Researcher: The target is ThiS from Bacillales, a sulfur carrier protein in thiamine biosynthesis.

Its sequence is: MNLIINSDEVLVDDAVSTVADLLSYFELDQKVAIVELNRVILEKSKHADARLANGDVVEIVHFVGGG

The starting 90-residue minibinder is: SARYARLVRGLSQRDRRAVLRVAEDARAEVRREGIEDPDEILDAVVRQARKVPGRLSREVLILLAGIAEAIRAGPEAAEEFIRIVREEAQ

This is the structural model for those sequences.
Amino acid sequence: MNLIINSDEVLVDDAVSTVADLLSYFELDQKVAIVELNRVILEKSKHADARLANGDVVEIVHFVGGG
Amino acid sequence: SARYARLVRGLSQRDRRAVLRVAEDARAEVRREGIEDPDEILDAVVRQARKVPGRLSREVLILLAGIAEAIRAGPEAAEEFIRIVREEAQ
């Protein structure tokens, strides 16, 4: 499926179906990450139920902290 | 940390106040509700962020992920984050 992630067009595995799957795909599921899907900031508790569609616009941000 | 301060300095005053308000309100919610689960702490930050009128920039969202992490780390880390944001918002 084709997504726009952080302003870049990205082709992801068709097995990816939810925002939770997408975070796991990028190895971000264990990070403190905020996801905005089509201009809506999603609670983490909603990621597993938020389905992705071809052409969806996603912002994934996480903080790389520490010195 | 130095990274927080640099991101905050790059924000408009409106965005700095939004980050500060979200950080303070999320910390208060976590304390009041006794929230300990890391995902619920992140959800508290998101709930407060959704109350801000208008769209939040990527830089603001990065800082909000930072406050969620600081609150999860403990009250001293959260206070340090808030102090940095407050000082740069002056």

Where does it sit?

Modeller: Across target strand residues I34, E36, E59 and V61, the stretch from R39 to S45, and the tail around F63. Every structure and binding outcome here is computed, not measured.

Researcher: The first trial combines binder substitutions L42→A and A65→R. L42 rests against target I34 and K44, and A65 against I34 and H62. Does the variant bind more tightly?

Modeller: No, predicted binding is much weaker. R65 reaches target V61, H62 and F63, but A42 only grazes V32. Lost hydrophobic contact, crowding by arginine, or both could be responsible. The starting design remains the reference.

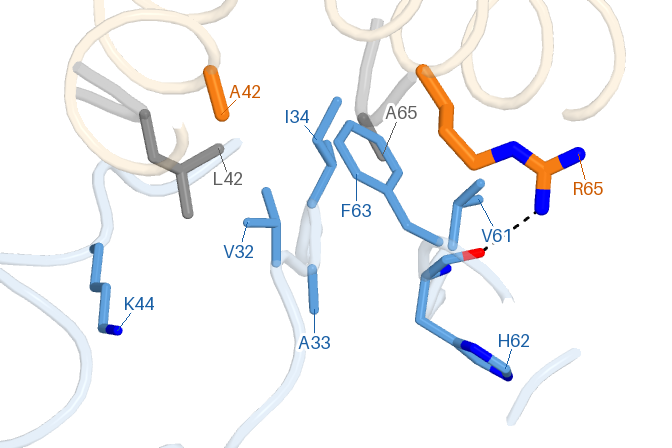
L42→A and A65→R near target I34, K44 and H62, with old side chains gray, new ones orange and target residues blue. In every panel, a dashed line is a polar contact in that particular model; the description keeps to bonds found in a majority of the models.

Researcher: Binder A68 just brushes target V32. Can I order A68→G without losing binding?

Modeller: No, binding is predicted to drop. G68 makes no lasting target contact, and glycine's flexibility may unsettle helix 4.

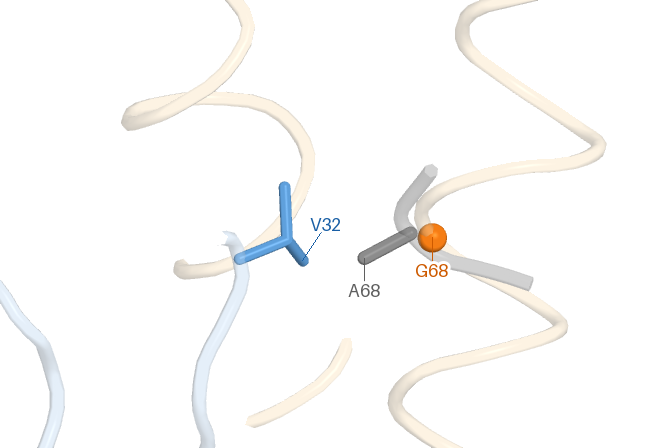
A68→G beside target V32.

Researcher: Binder D39 lies against target K44. Does D39→P make the binder less effective?

Modeller: Yes, less effective in the prediction. Proline hardly reaches K44, and binder E69 and R72 lose target V32. Removing a negative charge near lysine, or constraining helix 3, may be the cause.

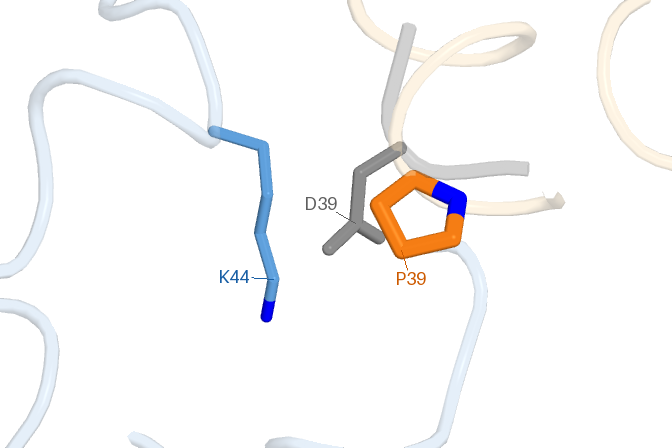
D39→P beside target K44.

Researcher: Binder R47 grazes target E43, and R50 hydrogen-bonds to the target's I41 backbone. Could R47→N with R50→E cost some grip?

Modeller: Yes, the modelled grip loosens sharply. N47 still grazes E43, while E50 loses the hydrogen bond and sits near that same glutamate. Trading two positive charges for a negative one probably creates repulsion.

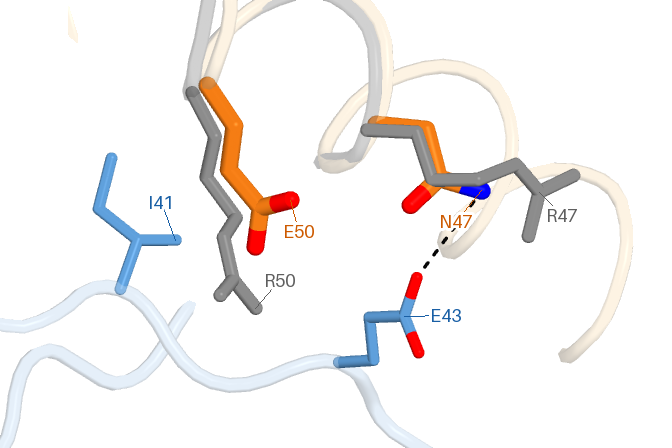
R47→N and R50→E near target I41 and E43.

Researcher: Is binding tighter with R50→Q and L63→A? Binder R50 has that backbone bond, and L63 has no stable target contact.

Modeller: Yes, it is predicted to be tighter, and this becomes the reference. Q50 keeps the bond, and A63 stays off the target. Binder R47 gains a salt bridge to target E43 and L61 meets target E36, which may help, though neither substitution is isolated.

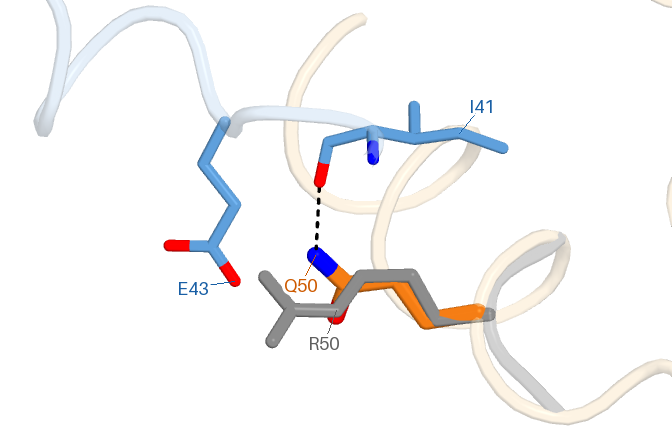
R50→Q near target I41 and E43.

Researcher: Binder R3 touches target F63, and Q50 bonds to the target's I41 backbone. Is R3→L with Q50→Y safe to order?

Modeller: No, expect weaker binding. L3 reaches target F63, G65 and G66, and Y50 keeps the bond while leaning on I41 and E43. Binder R47 loses its packing against E43, so tyrosine may be displacing it.

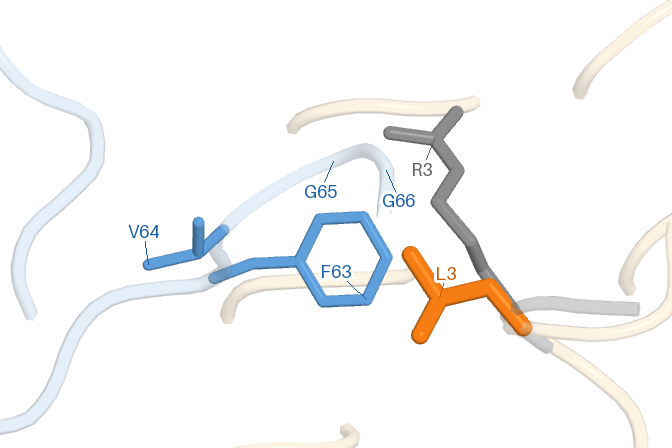
R3→L along target F63, G65 and G66.

Researcher: Binder L56 contacts target I41, and L64 lightly touches I34. Do L56→P and L64→F reduce effectiveness?

Modeller: No, the pair is predicted to be more effective and joins the reference. P56 only skims target E36 and I41, and F64 skims I34 and I41, so contacts don't explain the gain. Proline might steady its loop, or phenylalanine the binder's core.

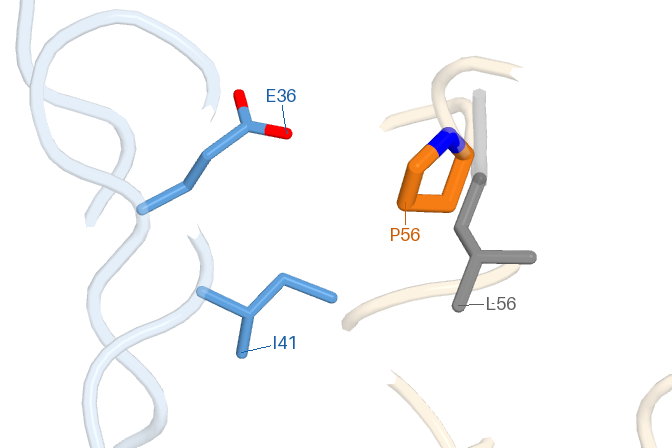
L56→P near target E36 and I41.

Researcher: Might Q50→E with I62→L loosen the grip? Binder Q50 holds the target's I41 backbone, and I62 meets target V61.

Modeller: Yes, the predicted grip loosens. L62 touches target V61 and F63, but binder A65 loses target H62. Glutamate at 50 again gives up the hydrogen bond and approaches target E43, making repulsion a plausible contributor.

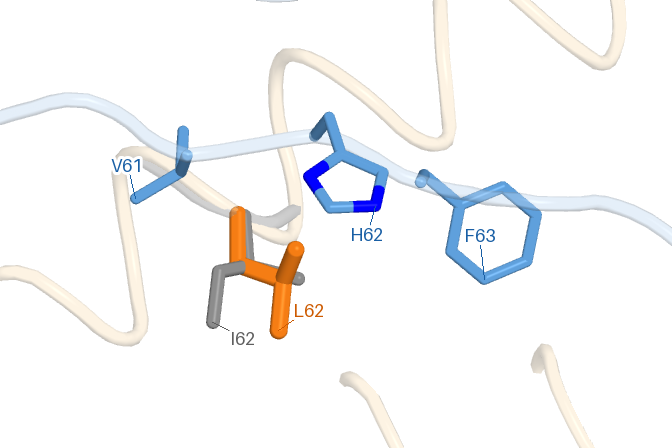
I62→L near target V61, H62 and F63.

Researcher: Binder Y4 sits against target F63. Does Y4→F bind more tightly?

Modeller: Yes, modelled binding tightens, and F4 enters the reference. It keeps target F63, which binder F81 now also contacts. Dropping the hydroxyl probably suits this nonpolar cluster.

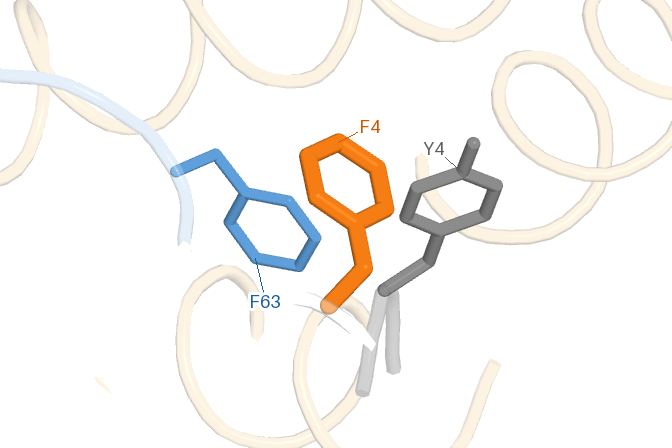
Y4→F beside target F63.

Researcher: Can I order F4→L with R55→A and keep binding? Binder F4 touches target F63, while R55 forms a salt bridge with target E36, close to R39.

Modeller: No, predicted binding falls. L4 retains target F63, but binder R3 and F81 lose it, and A55 has no lasting contact. The thinner cluster and the missing salt bridge could each matter.

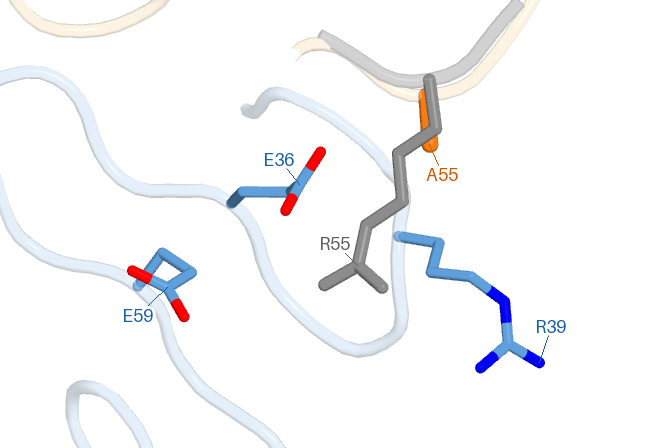
R55→A near target E36, R39 and E59.

Researcher: Binder D39 adjoins target K44, and L61 spans target E36, I41 and V61. Do D39→T and L61→V make it less effective?

Modeller: Yes, far less by prediction. T39 still meets K44, without the charge. The binder's new valine touches target I34 and V61 but misses E36 and I41, and binder R58 loses its hydrogen bonds to target N6 and S7. Valine may be too short here.

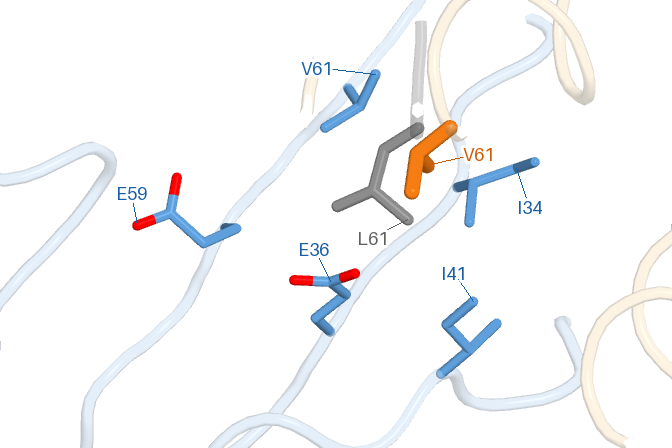
L61→V among target I34, E36, I41 and V61.

Researcher: Could P56→F with A65→V cost grip? Binder P56 skims target E36 and I41, and A65 nestles against I34 and H62.

Modeller: Yes, the computed grip is much looser. F56 remains marginal. V65 adds target V32, V61 and F63, yet binder R55 loses its salt bridge and R58 its hold on target N6. Extra bulk at 65 may shift the helix.

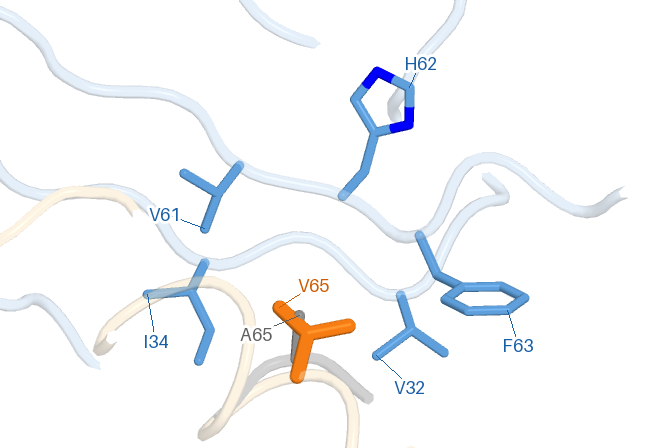
A65→V among target V32, I34, V61, H62 and F63.

Researcher: Binder G66 grazes target F63, and E69 contacts V32. Do G66→A and E69→Q tighten binding?

Modeller: No, predicted binding is essentially unchanged, so the reference stays. Both new residues touch target F63, and Q69 keeps V32. These added contacts apparently bring little net benefit.

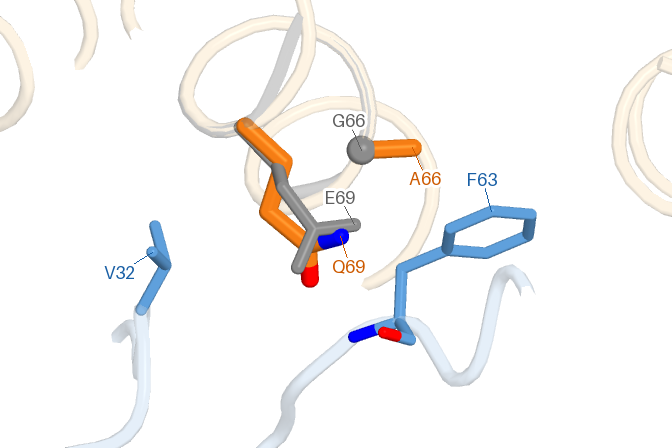
G66→A and E69→Q near target V32 and F63.

Researcher: Is I62→L with A65→W a safe order? Binder I62 touches target V61 and F63, and A65 touches I34 and H62.

Modeller: No, a large drop is predicted. W65 adds target V32 and F63, even hydrogen-bonding to the V32 backbone, but binder F4, L7 and L62 lose F63. All three larger residues at 65 accompany large losses, suggesting limited room, although each comes with another substitution.

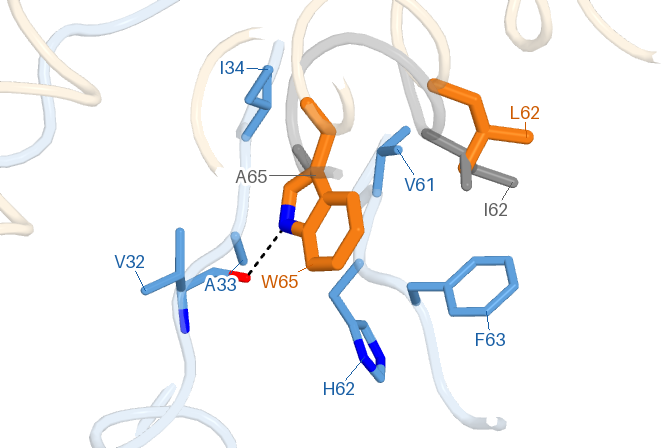
I62→L and A65→W near target V32, I34, V61 and F63.

Researcher: Binder R55 pairs with target E36. R58 pairs with target E59 and hydrogen-bonds to N6 and S7. Do R55→E and R58→L make the binder less effective?

Modeller: Yes, the prediction is less effective. E55 forms a salt bridge with target R39, and L58 meets target V61. These seemingly cannot replace the arginines' two salt bridges and the hydrogen bonds.

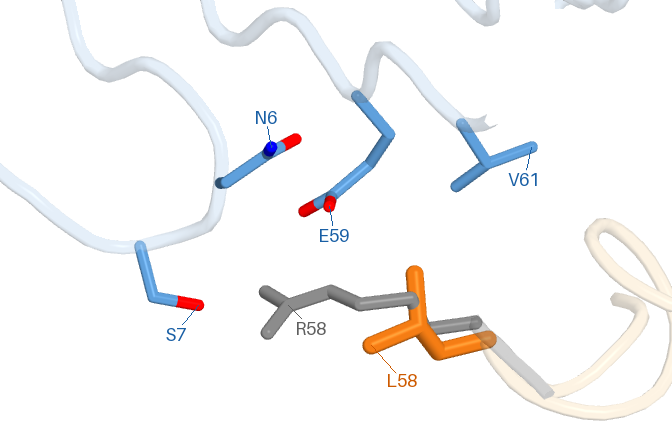
R58→L near target N6, S7, E59 and V61.

Researcher: Binder R3 touches target F63 and G65, and F81 touches F63. Could R3→V with F81→L cost grip?

Modeller: No, the modelled grip stays about the same, and the reference stands. V3 keeps both contacts, while L81 leaves the target. The other residues around target F63 may suffice.

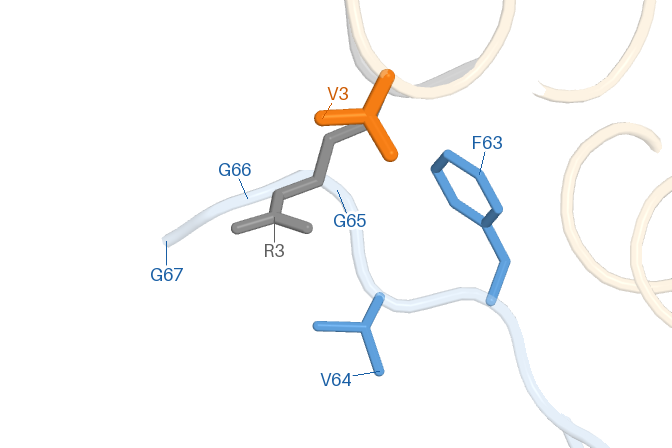
R3→V along target F63 and G65.

Researcher: Which design is best overall?

Modeller: The one carrying Y4→F, R50→Q, L56→P, L63→A and L64→F. It is predicted to bind far better than the start, with a confidently modelled interface.

Its sequence is: SARFARLVRGLSQRDRRAVLRVAEDARAEVRREGIEDPDEILDAVVRQAQKVPGRPSREVLIAFAGIAEAIRAGPEAAEEFIRIVREEAQ

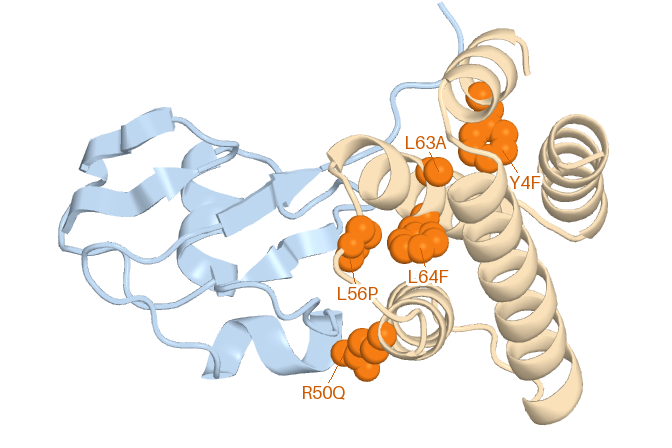
The final complex, with the target pale blue, the binder pale orange and side chains changed from the start as orange spheres.

Researcher: What does this target want from a binder?

Modeller: The predictions favor nonpolar cover for target I34, I41, V61 and F63, supplied by binder L42, V46, L61, I62 and F4, with a small alanine at 65. Phenylalanine beats tyrosine at 4.

Around that patch, they favor binder arginines at 47, 55 and 58, facing target E43, E36 and E59. Binder Q50 holds the target's I41 backbone, D39 sits by target K44, and the unvaried D43 hydrogen-bonds to target K44 and S45. Binder positions 3, 66, 69 and 81 appear more tolerant.

They argue against proline at 39 and glycine at 68. Paired substitutions also caution against glutamate at 50, shorter side chains at 42 or 61, and bulk at 65, even when it adds contacts.